The target is a 4-oxalocrotonate tautomerase-like domain-containing protein from Eubacteriales.

Target sequence: MPYMCTIQMPMGKPKELIEKTMVDVSEVLIRNFETKPKQVRVIVDELPQNRYIIGGVMADEMPEFNGSEESEQA

Starting minibinder sequence: SSDDFKLEIKIQVNGNHEDGIIYLPLPAKIKKDPEKLLKELLRILKKLSDGKASFSYSISTSDGKKIKFYKN

Computed backbone of the complex, before any changes:
Amino acid sequence: MPYMCTIQMPMGKPKELIEKTMVDVSEVLIRNFETKPKQVRVIVDELPQNRYIIGGVMADEMPEFNGSEESEQA
Amino acid sequence: SSDDFKLEIKIQVNGNHEDGIIYLPLPAKIKKDPEKLLKELLRILKKLSDGKASFSYSISTSDGKKIKFYKN
């Protein structure tokens, strides 16, 4: 049975960084689990910041999540 | 074979909020000595969070009984 690694993160991180993370996590798991590569699956679940709330504060109102500045406000 | 174990890593930026969660089933052999795996994973996750994250993590059985709990 495959090992399914699920990574939930806020939407907006650079695509290349997410892809690098998925590859690197897969390699770490294959090596540490000492298993066939096809037994490790990595899934990223990106959370829209208007569907994610922390302690009553919307994620899209937090500076930590608004590091992307290519999009205009509103 | 082995009991199903799960690693949960909560990612917090600047210590004040969660930037993400990782769910990972673990083979039983990793349960006994998870520190190498955690070190390697946390290095990757720190890059994902631009070096700003702190982490807390726990290992539990698939029925939710916590076995280990760590705070960075």

All structures and binding effects described here are computed predictions, and none has been measured.

## Step 1: Leu26

Problem: Would changing binder leucine 26 to isoleucine give a design preferred over the starting one?

Solution: Yes, it is predicted to bind better. Both side chains rest against target Phe33 from the binder's second strand, so that contact does not explain the gain. Elsewhere, binder His17 adds a hydrogen bond to target Glu64. This variant becomes the template, the best design so far, on which further changes are made.

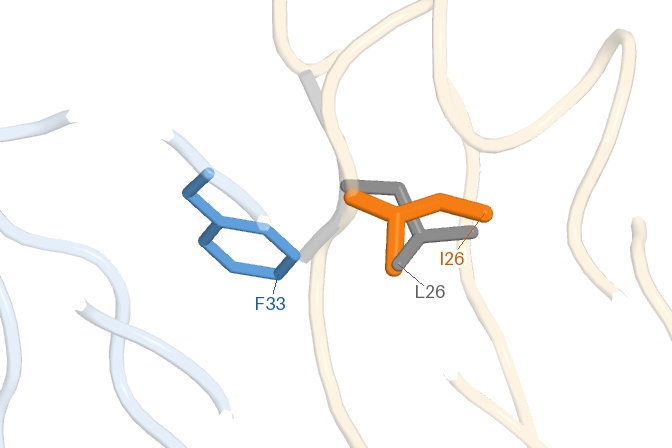
Leucine 26 to isoleucine beside target Phe33, with the old side chain gray, the new one orange and the target blue. Each close-up shows one of several predicted models, with close polar atoms joined by dashes; some don't hold up in repeat predictions, and the text doesn't count them.

## Step 2: Asn14, Asn16, His17 and Gly20

Problem: Sort this combination as stronger, weaker or unchanged: asparagine 14 to proline, asparagine 16 to glutamate, histidine 17 to proline and glycine 20 to isoleucine.

Solution: Far stronger, by prediction. In the binder's loop, Glu16 forms a salt bridge with target Lys13, and Pro17 lies against target Pro10 and Phe65, where histidine met Ile54, Met62 and Glu64. On the strand, Ile20 supplies a side chain that reaches target Met9 and Lys13. Position 14 makes no lasting contact either way. Charge pairing and added hydrophobic packing plausibly help, though no single change can be credited. All four enter the template.

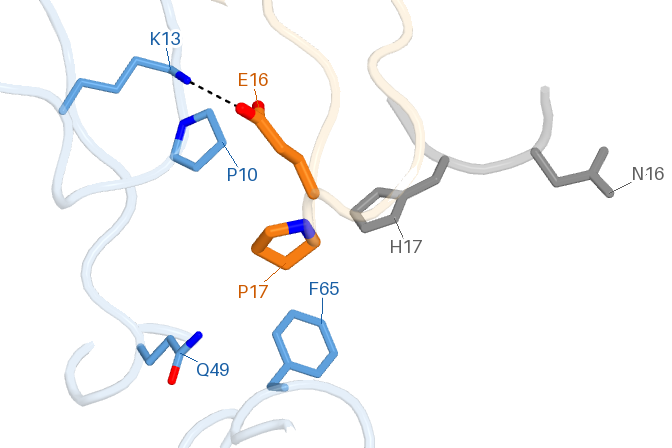
Histidine 17 to proline and asparagine 16 to glutamate near target Pro10, Lys13, Gln49 and Phe65, with the old binder overlaid on the new pose.

## Step 3: Glu18, Pro25, Glu40 and Leu48

Problem: If we change glutamate 18 to isoleucine, proline 25 to isoleucine, glutamate 40 to aspartate and leucine 48 to histidine, do we lose affinity?

Solution: Yes, predicted affinity falls. Binder Ile18 cannot keep the hydrogen bond to target Tyr52, Ile25 leaves target Tyr3, and Asp40 trades the salt bridge with target Arg31 for a hydrogen bond to Asn32. Binder His48 bonds to target Asp24 but gives up Met9 and Lys13. Any of these losses could matter, and the template stands.

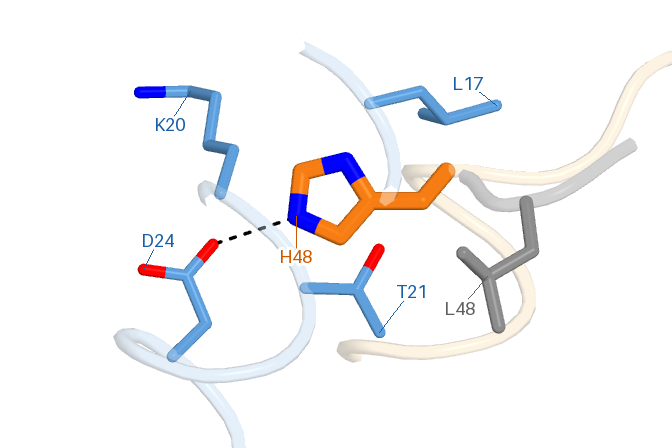
Leucine 48 to histidine near target Leu17, Lys20, Thr21 and Asp24, with the old binder overlaid on the new pose.

## Step 4: Ile21

Problem: Does changing isoleucine 21 to threonine undermine what the template does well?

Solution: No, it keeps pace in the prediction. This strand residue bonds to target Gln8 from backbone to backbone, which threonine also does. With no clear gain, the template keeps Ile21.

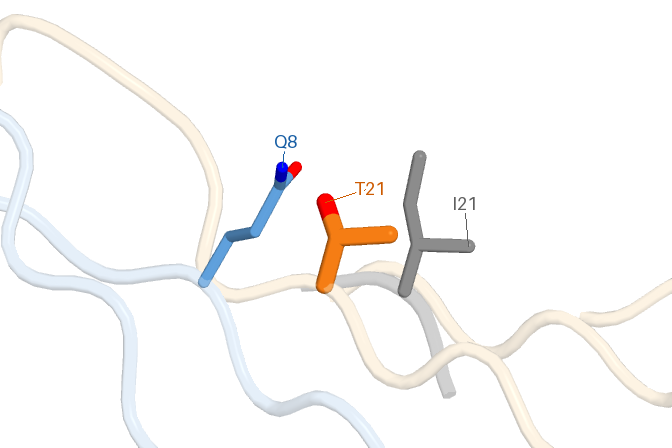
Isoleucine 21 to threonine beside target Gln8.

## Step 5: Tyr23

Problem: How would changing tyrosine 23 to valine affect engagement with the target?

Solution: Modelled engagement is about the same. Valine preserves the strand's backbone hydrogen bond to target Thr6. The ring's packing on that residue disappears, as does binder Ile30's contact with target Asn32, apparently at little cost. The template keeps Tyr23.

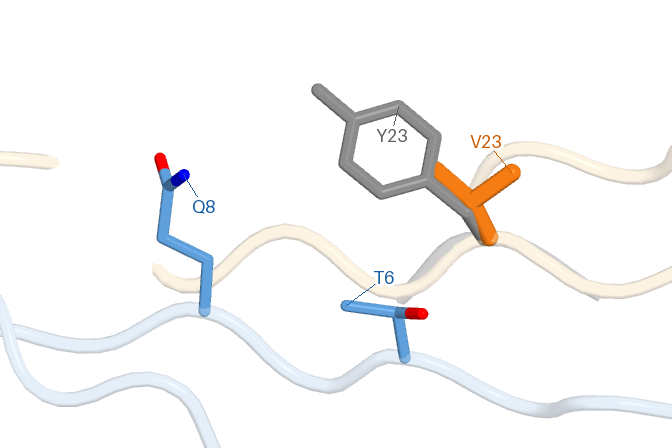
Tyrosine 23 to valine beside target Thr6 and Gln8.

## Step 6: Asp19, Ile21, Leu37 and Ile44

Problem: What happens to recognition if we change aspartate 19 to isoleucine, isoleucine 21 to leucine, leucine 37 to lysine and isoleucine 44 to valine?

Solution: Predicted recognition suffers greatly. On the binder's second helix, Ile44 spans target Thr21, Asp24, Val25 and Val28, whereas the shorter valine reaches only Asp24. Binder Leu21 touches target Cys5 and Ile7 but loses the backbone bond to Gln8. Binder Lys37 shifts from target Asn32 to Phe33, Ile19 gains target Met9, and Glu18 loses its contacts. Disturbing both strand pairing and helix packing may explain the drop, and the set is discarded.

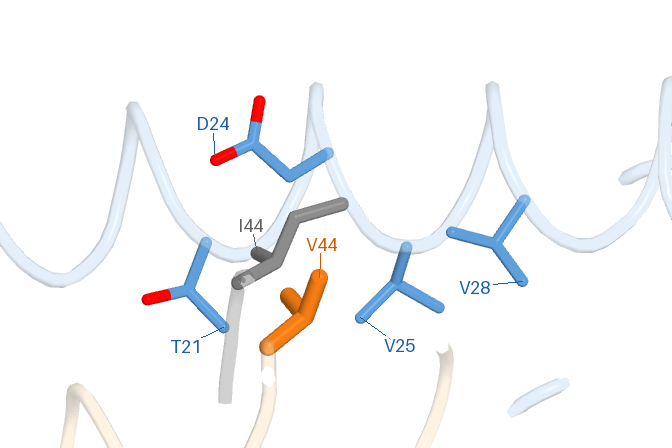
Isoleucine 44 to valine near target Thr21, Asp24, Val25 and Val28.

## Step 7: Ser49

Problem: Would the serine 49 to alanine variant be preferred over the template?

Solution: No, neither is expected to bind clearly better. This loop position has no stable contact with the target in either form, so removing the hydroxyl presumably costs the interface little. Ser49 stays.

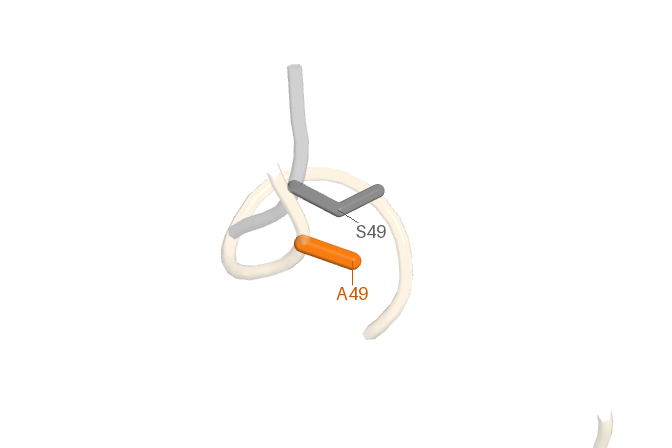
Serine 49 to alanine, with no target residue near enough to draw.

## Step 8: Pro17, Tyr23, Leu41 and Ile44

Problem: Is binding stronger, weaker or unchanged with proline 17 to alanine, tyrosine 23 to asparagine, leucine 41 to glutamine and isoleucine 44 to valine?

Solution: It is computed to be weaker. Binder Ala17 loses target Pro10, Asn23 keeps only the backbone bond to target Thr6, and Val44 again reaches only target Asp24. Binder Gln41 bonds to the backbone of target Val25, but places a polar amide among the target's Val25, Val28 and Leu29. Poorer hydrophobic packing is a likely cause, although the changes cannot be separated. None is kept.

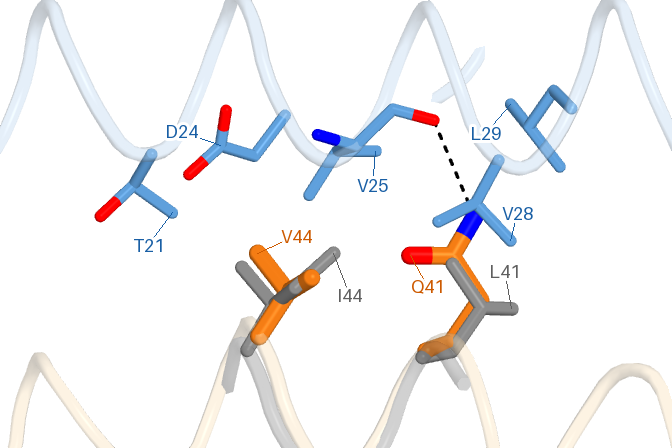
Isoleucine 44 to valine and leucine 41 to glutamine near target Thr21, Asp24, Val25, Val28 and Leu29.

## Step 9: Pro25

Problem: If we change proline 25 to phenylalanine, do we lose affinity?

Solution: Yes, computed affinity drops. The strand's proline sits against target Tyr3, while phenylalanine only grazes Tyr3, Met4 and Phe33. Binder Ile30 also loses target Asn32. Proline's compact ring or constrained backbone seems to suit this site better than extra bulk, and the template retains it.

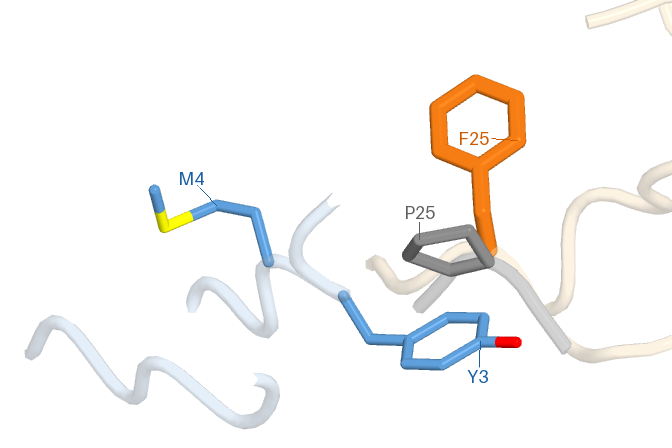
Proline 25 to phenylalanine beside target Tyr3 and Met4.

## Step 10: Leu48

Problem: Does changing leucine 48 to arginine undermine the template's hold on the target?

Solution: Yes, the predicted hold is weaker. From the second helix, leucine nestles among target Met9, Lys13, Leu17 and Thr21. Of these, arginine keeps only Leu17. It gains a salt bridge to target Asp24 but brings its positive charge close to target Lys20, and binder Glu18 and Pro25 lose contacts too. The new bridge apparently cannot repay those costs, so Leu48 stays.

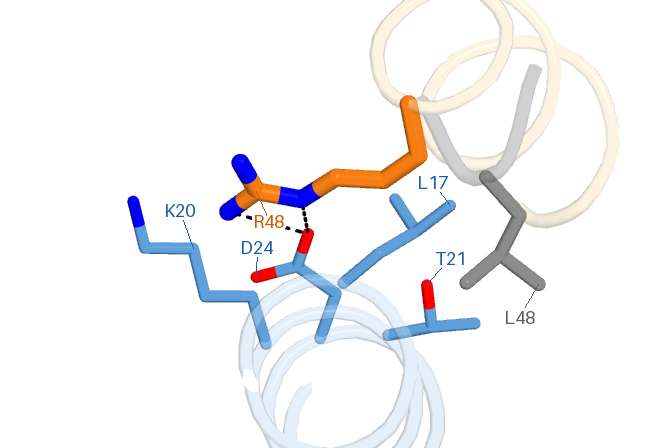
Leucine 48 to arginine near target Leu17, Lys20, Thr21 and Asp24, with the old binder overlaid on the new pose.

## Step 11: Leu48 again

Problem: How would changing leucine 48 to tyrosine affect engagement?

Solution: It sharply weakens modelled engagement. Like histidine and arginine, tyrosine turns toward target Lys20 and Asp24, abandoning Met9 and Lys13. It makes a hydrogen bond to target Asp24, while binder Glu18 and Pro25 again lose contacts. The pattern suggests that larger, more polar groups fit leucine's site poorly and shift the binder. The template is unchanged.

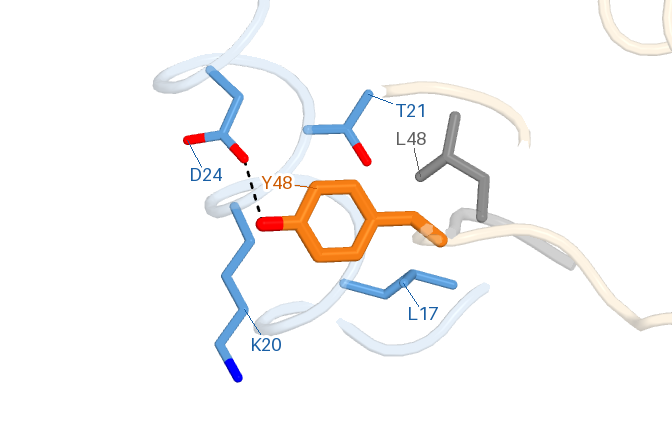
Leucine 48 to tyrosine near target Leu17, Lys20, Thr21 and Asp24, with the old binder overlaid on the new pose.

## Step 12: Glu40

Problem: What does changing glutamate 40 to glutamine do to recognition?

Solution: Predicted recognition looks essentially the same. This helix residue loses its salt bridge to target Arg31, but still covers Val28 and gains a hydrogen bond to Asn32. Binder Lys36 loses both its own bond to target Asn32 and its unfavorable closeness to Arg31. These effects may cancel, and Glu40 remains.

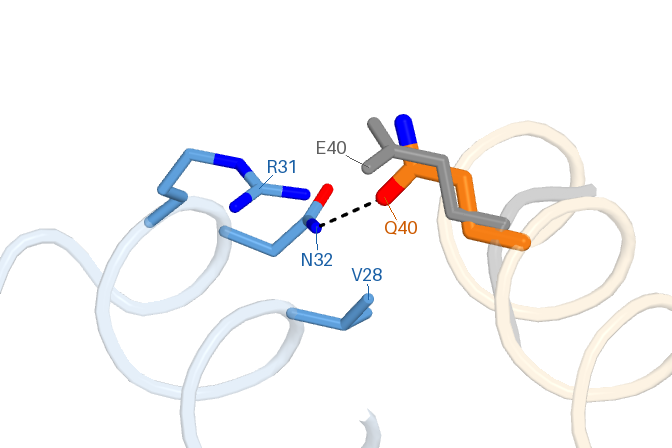
Glutamate 40 to glutamine near target Val28, Arg31 and Asn32.

## Step 13: Pro17, Pro27, Leu37 and Glu40

Problem: Would a variant with proline 17 to glutamate, proline 27 to alanine, leucine 37 to isoleucine and glutamate 40 to aspartate be preferred?

Solution: No, the template is predicted to bind far better and is retained. Binder Glu17 loses target Pro10 and Phe65, and its neighbors Glu16 and Glu18 lose their polar bonds to the target. Binder Ala27 leaves target Phe33 and only brushes Tyr3. On the helix, Ile37 adds target Phe33 and Asp40 keeps the bridge to target Arg31. The contacts point toward the lost prolines, though neither change is isolated.

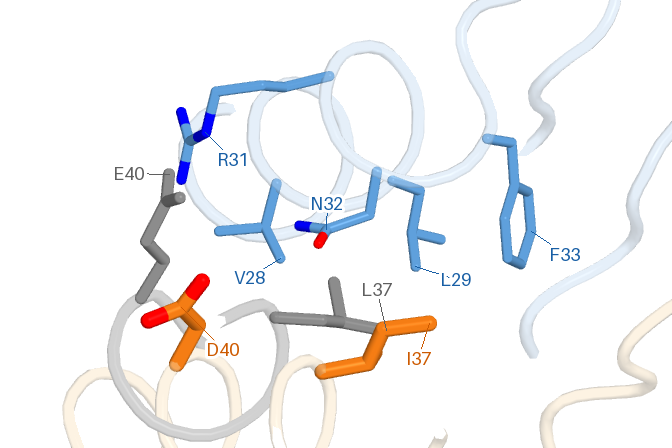
Glutamate 40 to aspartate and leucine 37 to isoleucine near target Val28, Leu29, Arg31, Asn32 and Phe33.

## Step 14: Tyr23 again

Problem: Does tyrosine 23 to serine give a stronger binder, a weaker one or no change?

Solution: No appreciable change is predicted. Like valine, serine gives up packing on target Thr6 but keeps the backbone bond. Tolerance of such different side chains suggests that the backbone does the work here. The template stays as it is.

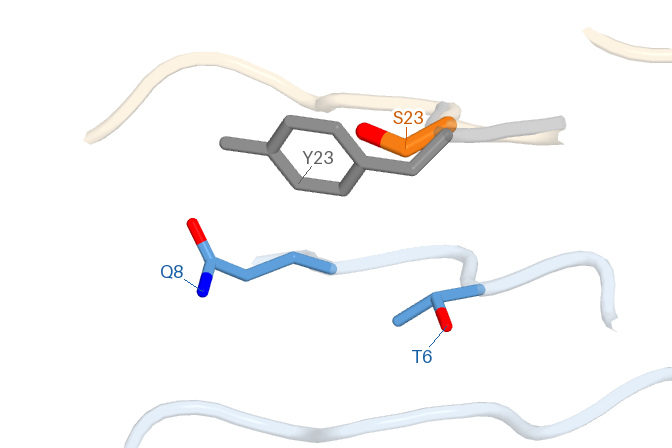
Tyrosine 23 to serine beside target Thr6 and Gln8.

## Step 15: Glu18

Problem: If we change glutamate 18 to lysine, do we lose affinity?

Solution: No, predicted affinity is roughly kept. Both loop residues lie against target Leu47 and Tyr52. Lysine bonds to target Gln8 instead of Tyr52 and also touches Pro10. A long side chain with a polar tip may matter more than the sign of its charge. Glu18 stays.

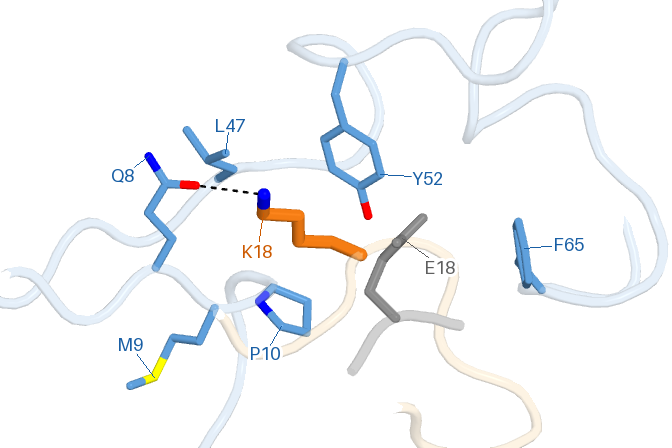
Glutamate 18 to lysine near target Gln8, Pro10, Leu47 and Tyr52.

## Step 16: Lys36

Problem: Does changing lysine 36 to leucine undermine the template?

Solution: Yes, binding is expected to weaken. Although this helix lysine sits near the positive charge of target Arg31, it donates a hydrogen bond to target Asn32. Leucine makes no lasting contact, and the bridge from binder Lys29 to target Glu34 also disappears. These losses seem to outweigh any relief from repulsion, so Lys36 is kept.

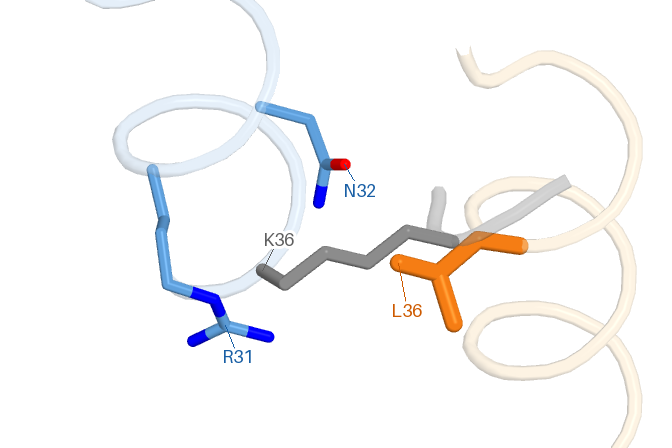
Lysine 36 to leucine near target Arg31 and Asn32.

## Step 17: Glu16, Ile30, Asp33 and Ser54

Problem: How does engagement respond to glutamate 16 to glycine, isoleucine 30 to aspartate, aspartate 33 to asparagine and serine 54 to lysine?

Solution: Computed engagement weakens. Binder Gly16 cannot bridge to target Lys13, and binder Glu18 loses its contacts. On the first helix, Asp30 exchanges packing on target Asn32 and Phe33 for packing and a hydrogen bond with Tyr3. Binder positions 33 and 54 make no stable contact before or after, so the other two changes are likelier causes. The template stands.

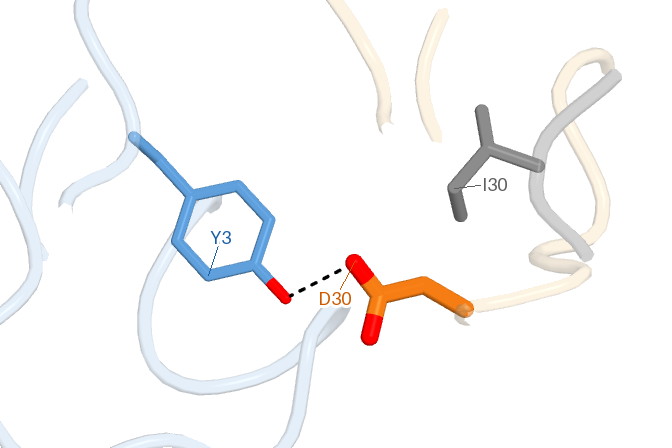
Isoleucine 30 to aspartate beside target Tyr3, with the old binder overlaid on the new pose.

## Step 18: Glu16, Asp19, Tyr23 and Ile30

Problem: How is recognition affected by glutamate 16 to leucine, aspartate 19 to asparagine, tyrosine 23 to leucine and isoleucine 30 to valine?

Solution: Predicted recognition suffers. Binder Leu16 forfeits the bridge to target Lys13, and Val30 keeps target Phe33 but loses Asn32. Binder Asn19 remains peripheral, Leu23 keeps its backbone bond, and Glu18 loses some contacts. The missing bridge may contribute, as in step 17, but position 30 changes in both. These changes are not adopted.

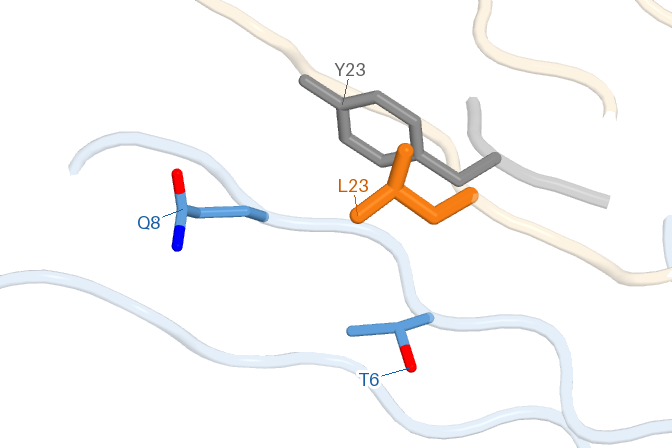
Tyrosine 23 to leucine beside target Thr6 and Gln8.

## What this target wants

The best design carries the changes from steps 1 and 2 and is predicted to bind far better than the start.

Final sequence: SSDDFKLEIKIQVPGEPEDIIIYLPIPAKIKKDPEKLLKELLRILKKLSDGKASFSYSISTSDGKKIKFYKN

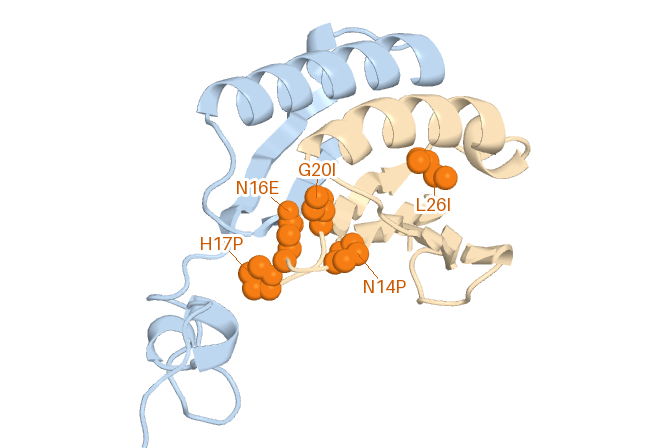
The final complex, with the target pale blue, the binder pale orange and side chains that differ from the start as orange spheres.

The predictions favor a binder strand whose backbone pairs with target Gln8 and Thr6 at positions 21 and 23, where side chains can vary. Around it they favor nonpolar packing: Ile20 on target Met9, Ile22 on target Ile7, compact Pro25 on target Tyr3, and Leu24, Ile26, Pro27 and Ile30 around target Phe33.

In the binder's loop, the favored combination puts acidic Glu16 by target Lys13 and Pro17 against target Pro10 and Phe65, though neither is tested alone. Position 18 accepts a long side chain of either charge. On the second helix, the predictions favor aliphatic Leu41, Ile44 and especially Leu48 against the target's helix, with polar Lys36 and glutamate or glutamine 40 near target Arg31 and Asn32.

The clearest things to avoid are large polar or aromatic groups at binder position 48, phenylalanine at 25 and leucine at 36. Combined changes also argue, less firmly, against shortening Ile44 or replacing Glu16, Pro17 or Ile30.